# Interface mutations in a minibinder against a YdhG-like protein

The binder covers a surface of strands and loops on a YdhG-like domain-containing protein from Micrococcales, where exposed aromatic side chains lie among basic ones. All structures and binding effects described here are computed, not measured.

Target sequence: MAPRFASVDDYIASYPEETRTQLAGVRRAIREAAPHAAEKISYGMATFTVDGKPLIYYAGWKNHVGLYPVPTGDRTFERAIAPYRRAKDTVRFPISRPVPLELIGQITELCLQRRAAAADQSE

Starting 70-residue minibinder: EKIFFKNLEDFIAYVQQGLFDYEAALEFLKKPKLSPEEKKLVISVLEDAKEETDNPKKKESFKKLIKVLQ

Folding the sequences together gives this model.
Amino acid sequence: MAPRFASVDDYIASYPEETRTQLAGVRRAIREAAPHAAEKISYGMATFTVDGKPLIYYAGWKNHVGLYPVPTGDRTFERAIAPYRRAKDTVRFPISRPVPLELIGQITELCLQRRAAAADQSE
Amino acid sequence: EKIFFKNLEDFIAYVQQGLFDYEAALEFLKKPKLSPEEKKLVISVLEDAKEETDNPKKKESFKKLIKVLQ
């Protein structure tokens, strides 16, 4: 299957400047927290993968950036994420202000922890 | 006229543009069985679309589609 975009760079470049800025912020925060993850386009969305499996998808919308999945963390994490959480496994960041880089790093670390725990049990 | 989705990528792009045709979406989602990972992603995208729209009919359509997948 040929993706609509050849690269994450092309995907981000396809958005208006305000959205591009916030997508780039999300990308930077995830890349910093998961330096060994690869990047690709999956289902027309920007994707980070670990061991060839999707870790995080993120996508531009008209007024926000969506990030999937965001697992349930501890009480402190859930308190911090609450302003952005709109459904069980999703968060939304408005494009009208800077995305919360530290929090996105924490989301990424949680995703990595869940991936590592699942891999240990599968083996 | 009928809306045709070649693949899941086309469906997701349609949803992001403000999907309104519930019957076309339902027909697509019921044809080939989505993997558990694909279902999870599609549900997440539909949840985001539901929150993005101010149109009550669109919100209800997205809500129904999410239930079909769960």

Binder helix 1 mainly faces target Arg4 and Tyr43, while helix 3 runs from target Tyr43 across Tyr68 and Trp61 to Arg92. Each round mutates the template, the best design so far.

## Helices 1 and 3 across the aromatic surface

Round 1 tests L41D+E52L in helix 3. Leu41 rests against target Tyr43, Met45 and Tyr57; Glu52 meets target Trp61, Lys62 and His64 and pairs with Arg92. Relative to the template, the variant is predicted to be a far poorer binder. No reliable pose emerges. Burying a carboxylate among hydrophobic groups is a plausible cause, although the mutations cannot be separated.

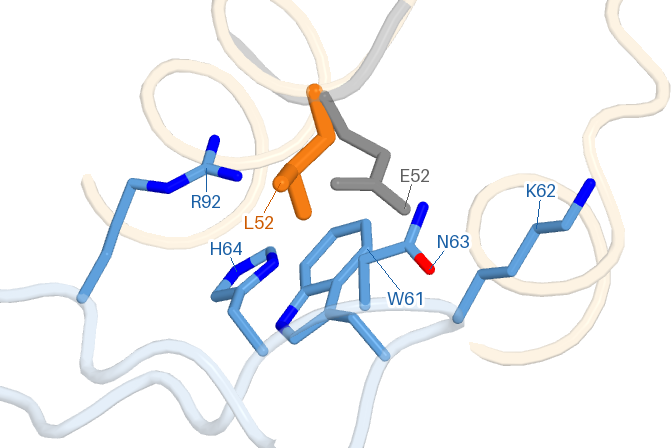
E52L, overlaid on the earlier pose near target Trp61, Lys62, His64 and Arg92, with the old side chain gray, the new orange and target residues blue. In every panel, a dashed line is a polar contact in that particular model; the text goes by what most predictions agree on, which may be fewer bonds.

Round 2 tests A13I+E47D. Ala13 in helix 1 grazes target Arg4, and Glu47 in helix 3 touches target Ala87. The computed verdict is beneficial, and this variant becomes the template. Ile13 lies against target Tyr43 and Gly44, while Asp47 forms a salt bridge and a backbone hydrogen bond with target Arg92. Binder Glu9 now pairs with target Arg4, and binder Gln16 and Ser44 hydrogen-bond to the target's Tyr43 backbone and Thr90, respectively. Added nonpolar contact and better charge pairing may both contribute.

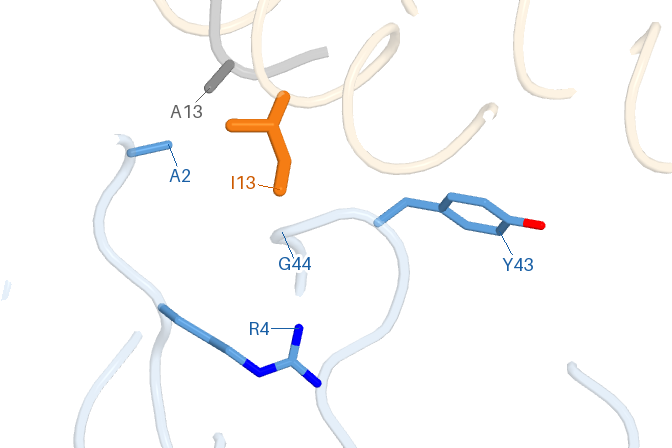
A13I beside target Ala2, Arg4, Tyr43 and Gly44.

Round 3 tests E9M+L41Y. Glu9 in helix 1 pairs with target Arg4, and Leu41 sits among target Tyr43, Met45, Tyr57 and Tyr68. In predicted binding, the variant is far inferior to the template. Its placement is uncertain; tyrosine may be too bulky for this site, and methionine cannot form a salt bridge.

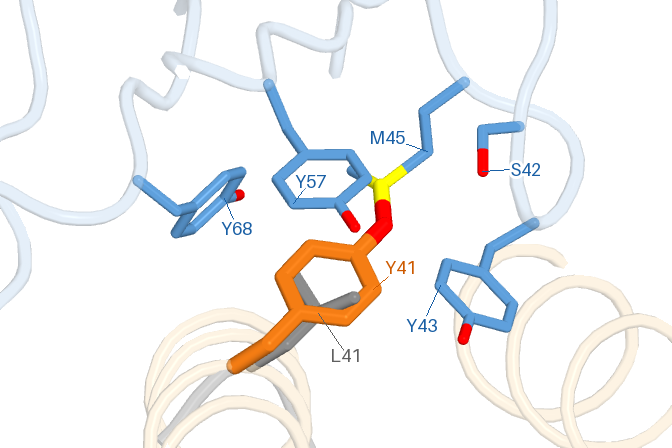
L41Y among target Tyr43, Met45, Tyr57 and Tyr68.

Round 4, E9Y+E52I, replaces the partner of target Arg4 along with Glu52, which now touches target Trp61 and bonds to the Lys62 backbone. Introducing the pair decreases predicted affinity. Tyr9 lies against target Arg4, Tyr43 and Gly44, and Ile52 against target Trp61 and Lys62. Packing apparently does not repay the lost polar interactions.

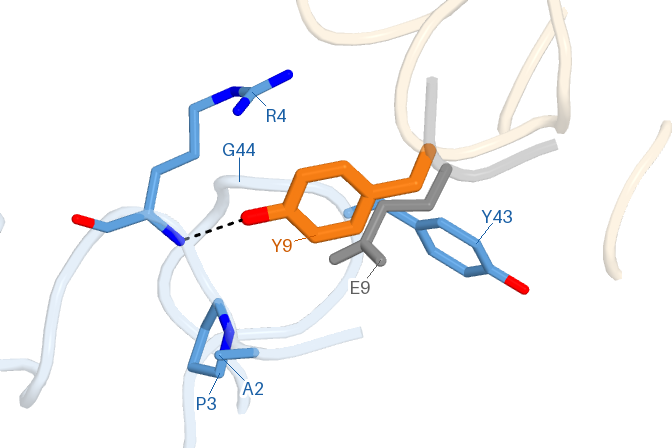
E9Y beside target Arg4, Tyr43 and Gly44.

Round 5, L8H+E52T, changes Leu8, a helix 1 neighbor of target Tyr43, and again Glu52. The variant is modelled as a poorer binder than the template. His8 hydrogen-bonds to target Tyr43, and binder Asp54 gains a salt bridge to target Lys62. However, Thr52 touches only target Trp61, and binder Glu9 no longer pairs with target Arg4, losses that may outweigh the gains.

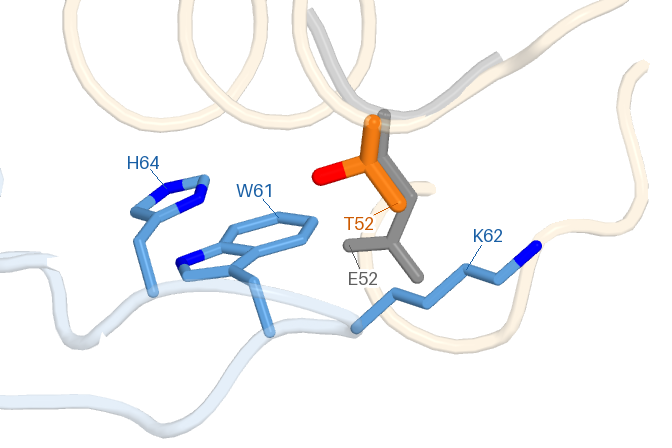
E52T beside target Trp61, Lys62 and His64.

## The Trp61, Tyr68 and Arg92 patch and its flanks

Round 6 tests E9Q+D48Y. Glu9 pairs with target Arg4; Asp48 in helix 3 hydrogen-bonds to target Trp61, His64 and Tyr68 and pairs with Arg92. The computed verdict is strongly detrimental. Tyr48 reaches the backbone of target Leu67 and Val91 but abandons the original polar network, and Gln9 keeps only target Tyr43. Removing both charges opposite arginines is probably costly.

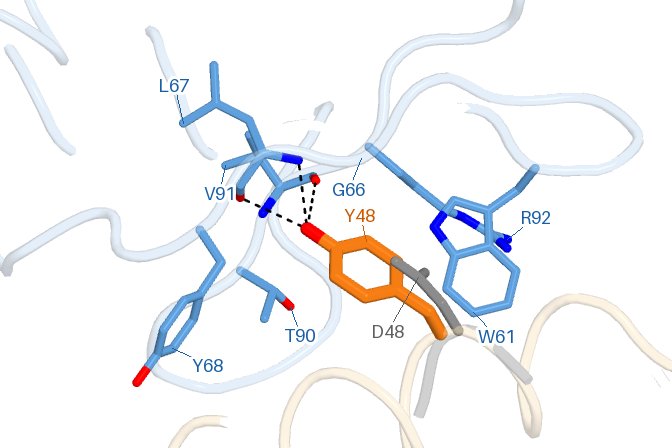
D48Y among target Trp61, Leu67, Tyr68, Val91 and Arg92.

Round 7, Q16F+D48Q, alters the same network along with Gln16 in helix 1, which bonds to the target's Tyr43 backbone and touches Trp61. Binding is expected to be about on par with the template, which is retained. Phe16 nestles against target Met45, Ala59 and Trp61; Gln48 keeps the hydrogen bond to target Trp61 but loses the salt bridge. New aromatic packing may offset a weaker polar network.

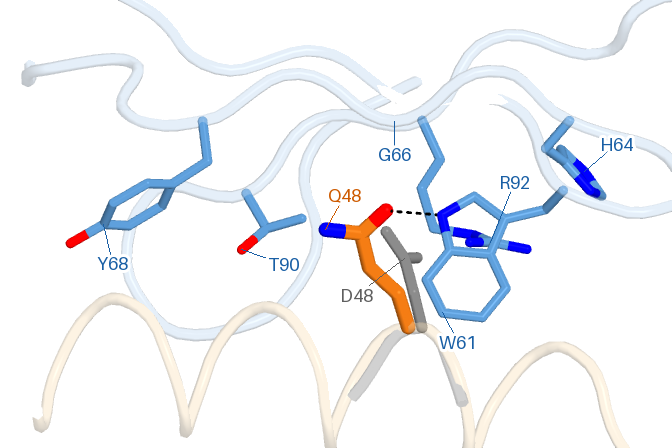
D48Q among target Trp61, His64, Tyr68, Thr90 and Arg92.

Round 8 tests L8V+S44F. Leu8 touches target Tyr43; Ser44 in helix 3 touches target Tyr68 and bonds to Thr90. The mutations lower modelled affinity. Val8 keeps its contact, and Phe44 spreads over target Tyr68, Pro69, Asp89 and Thr90 without the hydrogen bond. Binder Gln16 and Asp47 also lose hydrogen bonds, suggesting a shifted fit.

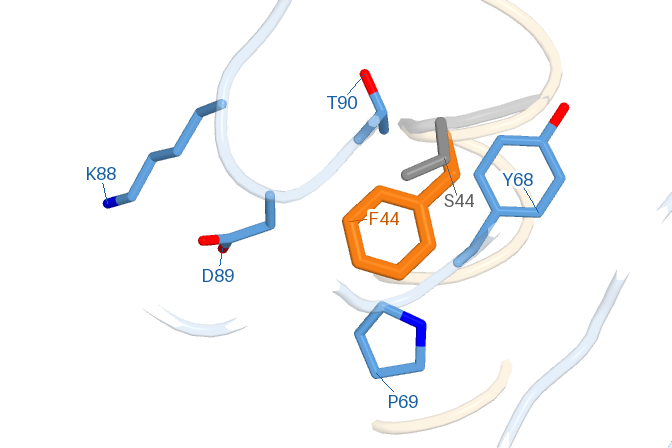
S44F beside target Tyr68, Pro69, Asp89 and Thr90.

Round 9, D48S+E52K, replaces acids that flank target Trp61 and engage its neighbors Arg92 and Lys62, respectively. Relative to the template, predicted binding is much poorer. Ser48 still bonds to target Tyr68, and Lys52 touches target Trp61 and Lys62, but binder positions 47 and 48 no longer pair with target Arg92. A more positive helix probably suits this basic patch badly.

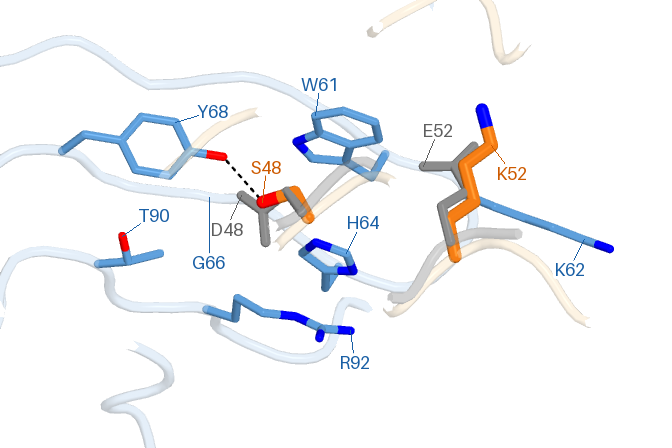
D48S+E52K near target Trp61, Lys62, Tyr68 and Arg92.

Round 10, E9Y+S44N, changes the partners of target Arg4 and Thr90. The pair is computed to be strongly detrimental. Tyr9 trades the salt bridge for a hydrogen bond to the target's Pro3 backbone, while Asn44 preserves serine's contacts. Binder Ile13 and Gln16 lose their hold on target Tyr43, and binder Leu41 on target Tyr68, which may explain part of the cost.

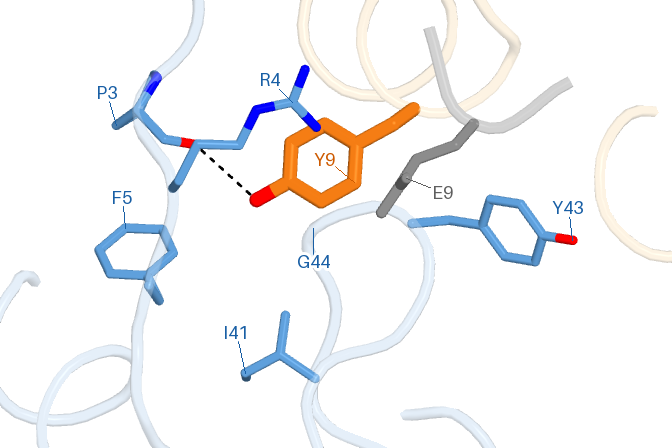
E9Y beside target Pro3, Arg4, Tyr43 and Gly44.

## The Lys62 edge and the binder's loops

Round 11 tests E52N+N55D. Glu52 contacts target Trp61 and Lys62, whereas loop residue Asn55 has no persistent target contact. In predicted binding, the variant is superior to the template and replaces it. Asn52 keeps the hydrogen bond to the target's Lys62 backbone and adds one through its own backbone. Binder Asp54 pairs with that lysine, and binder Glu51 reaches target His64. Asp55 makes no steady contact, but could help through longer-range electrostatics, so neither mutation takes sole credit.

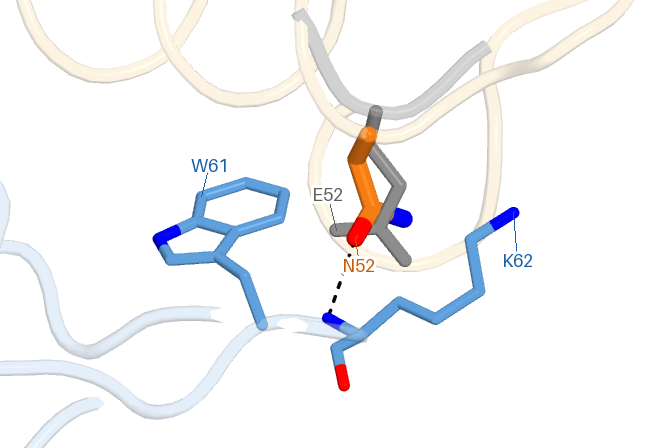
E52N beside target Trp61 and Lys62.

Round 12, L19K+K33G, changes loop residues that make no lasting contact with the target. Introducing them leaves predicted affinity essentially unchanged, and they are not carried forward. The new residues also stay off the interface, which probably explains the result.

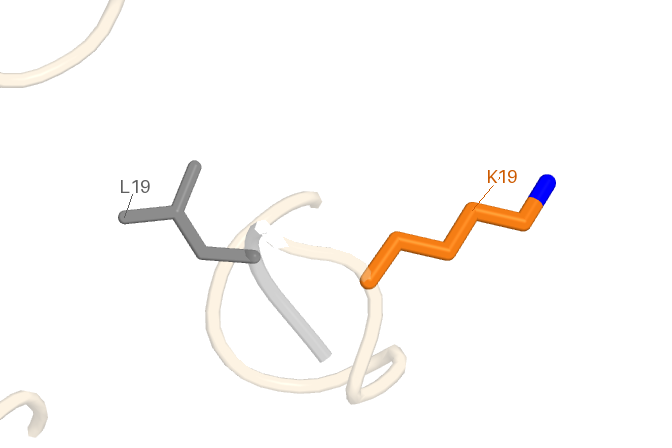
L19K, with no target residue near enough to draw.

Round 13 tests E9A+N52M, replacing the partners of target Arg4 and Lys62. The variant is predicted to be a far poorer binder than the template. Ala9 touches only target Tyr43; Met52 lies against target Trp61, Lys62 and His64 without hydrogen bonds, and binder Asp54 loses its salt bridge. Weaker polar anchoring at both sites is the likely cause.

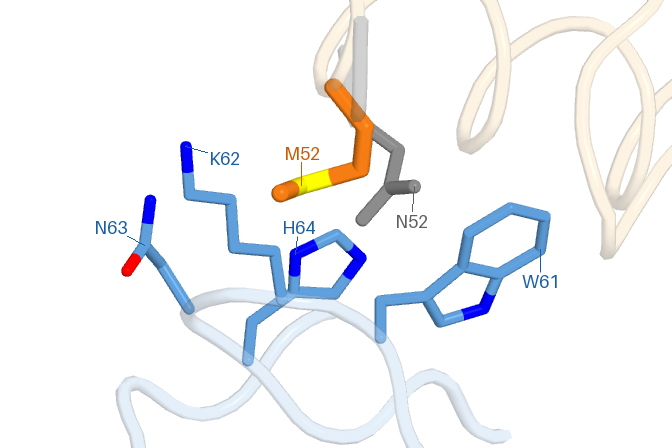
N52M beside target Trp61, Lys62 and His64.

## The surface around Tyr43

Round 14 tests L8I+Q16N. Leu8 touches target Tyr43, and Gln16 spans that residue's backbone and target Trp61. The computed verdict is strongly detrimental. Ile8 keeps its contact, but Asn16 retains only target Trp61. Asparagine may be too short to offer either glutamine's hydrogen bond or phenylalanine's broad packing.

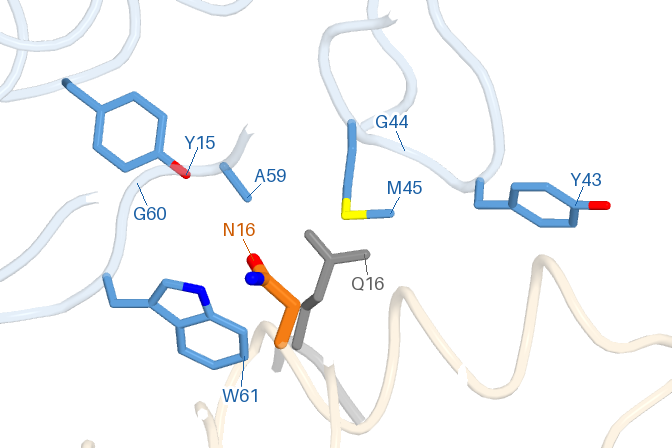
Q16N among target Tyr43, Met45, Ala59 and Trp61.

Round 15 tests E9D+E38F. Glu9 pairs with target Arg4, and Glu38 in helix 3 only brushes target Tyr43. Binding is expected to be inferior to the template's. Asp9 keeps the salt bridge and bonds to the target's Tyr43 backbone, while Phe38 leans on that tyrosine. Binder Lys40 leaves target Asp89, but the contacts do not clearly explain the decline.

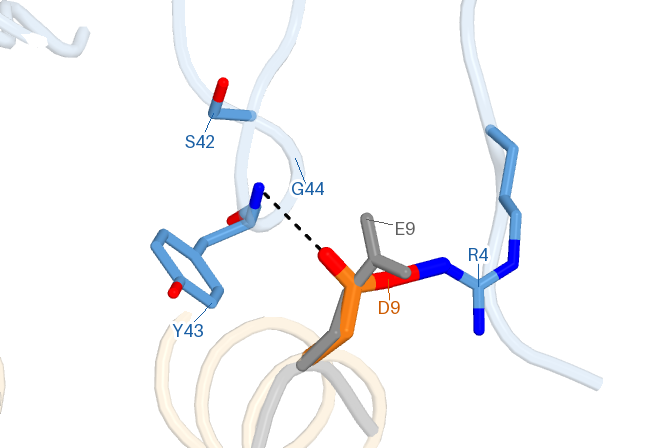
E9D beside target Arg4, Ser42, Tyr43 and Gly44.

Round 16, Q16N+Q17H, changes the glutamine bonded to the target's Tyr43 backbone and its neighbor, which touches target Ala2. The pair sharply decreases modelled affinity. His17 contacts target Ala2 and Pro3, while Asn16 again lacks the hydrogen bond. The recurrence points toward Q16N, although it is not tested alone.

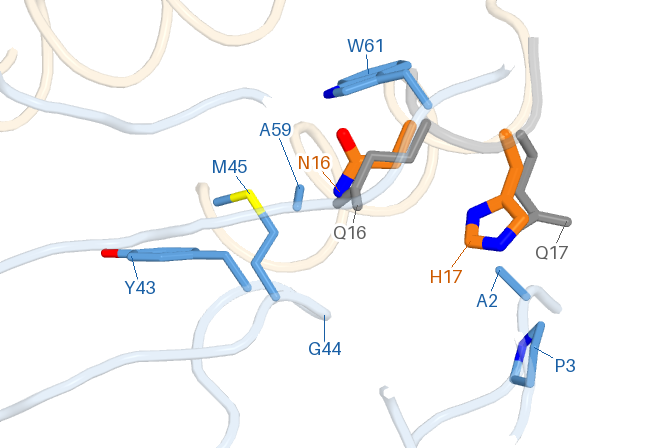
Q16N+Q17H near target Ala2, Pro3, Tyr43 and Trp61.

Round 17 tests L8T+L41Y. Both leucines touch target Tyr43, and Leu41 also meets target Met45, Tyr57 and Tyr68. Relative to the template, the variant is predicted to bind far more poorly. As in round 3, it cannot be placed reliably, consistent with tyrosine overfilling a leucine-sized site.

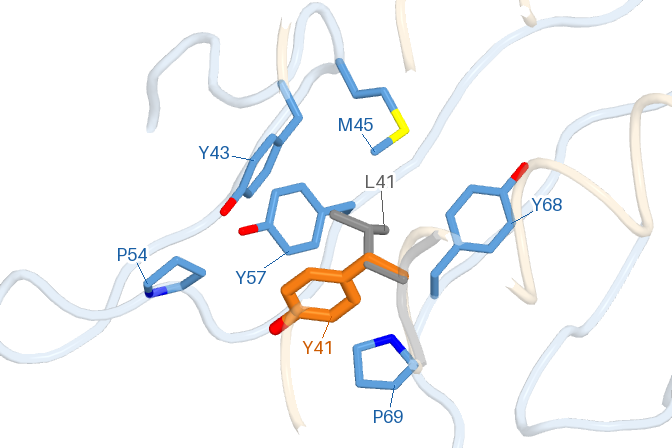
L41Y near target Tyr43, Met45, Tyr57 and Tyr68.

Round 18 tests I12L+A49F. Ile12 in helix 1 touches target Tyr43, and Ala49 in helix 3 touches target Trp61. The computed effect is strongly detrimental. Both replacements keep those partners, but binder Ile13, Gln16 and Glu51 lose contact with target Tyr43, Trp61 and His64, respectively. The larger ring may wedge the surfaces apart, though altered branching at position 12 could also contribute.

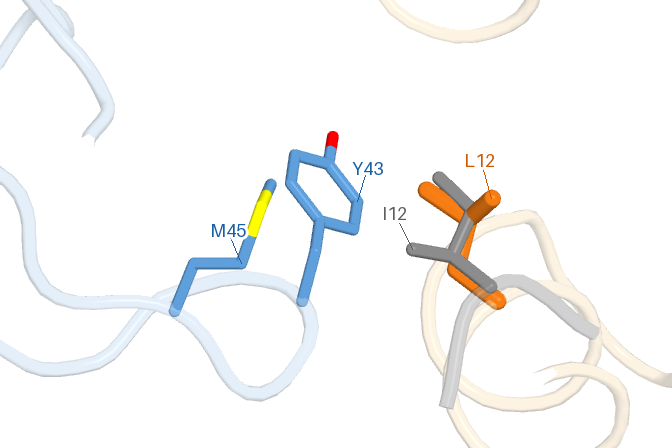
I12L beside target Tyr43 and Met45.

## The interface as a whole

The best design carries A13I+E47D+E52N+N55D from rounds 2 and 11. It is predicted to bind better than the start, with a confidently modelled interface.

Final sequence: EKIFFKNLEDFIIYVQQGLFDYEAALEFLKKPKLSPEEKKLVISVLDDAKENTDDPKKKESFKKLIKVLQ

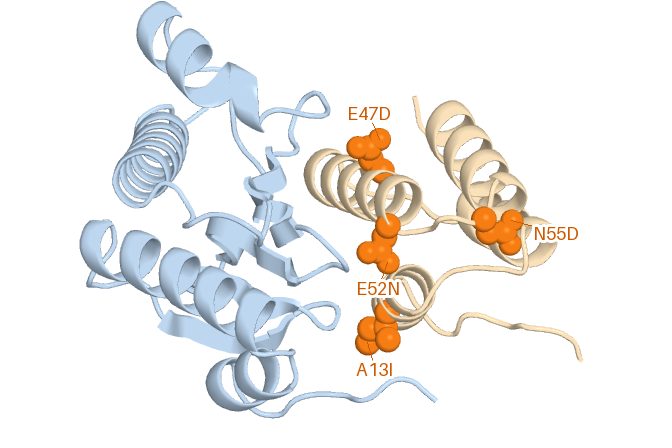
The final complex, with the target pale blue, the binder pale orange and side chains that differ from the start as orange spheres.

Because every variant carries paired mutations, preferences at single positions remain inferences. The predictions favor aliphatic side chains around target Tyr43, supplied by binder Leu8, Ile12, Ile13 and Leu41, and compact ones against target Trp61, supplied by Val45 and Ala49. They favor acids opposite the basic residues: binder Glu9 and Asp10 for target Arg4, Asp47 and Asp48 for target Arg92, and Asp54 for target Lys62. They also favor polar groups of suitable reach, with binder Gln16, Ser44 and Asn52 bonding to the target's Tyr43 backbone, Thr90 and Lys62, respectively.

The predictions disfavor variants with aspartate or tyrosine at binder position 41, bulky rings at 44, 48 or 49, asparagine at 16, hydrophobic or basic residues at 52, or any tested replacement of Glu9. Loss of the Asp48 charge is tolerated only in the variant that pairs glutamine there with Phe16. Overall, the predictions favor added contacts that leave the existing packing and polar network largely intact.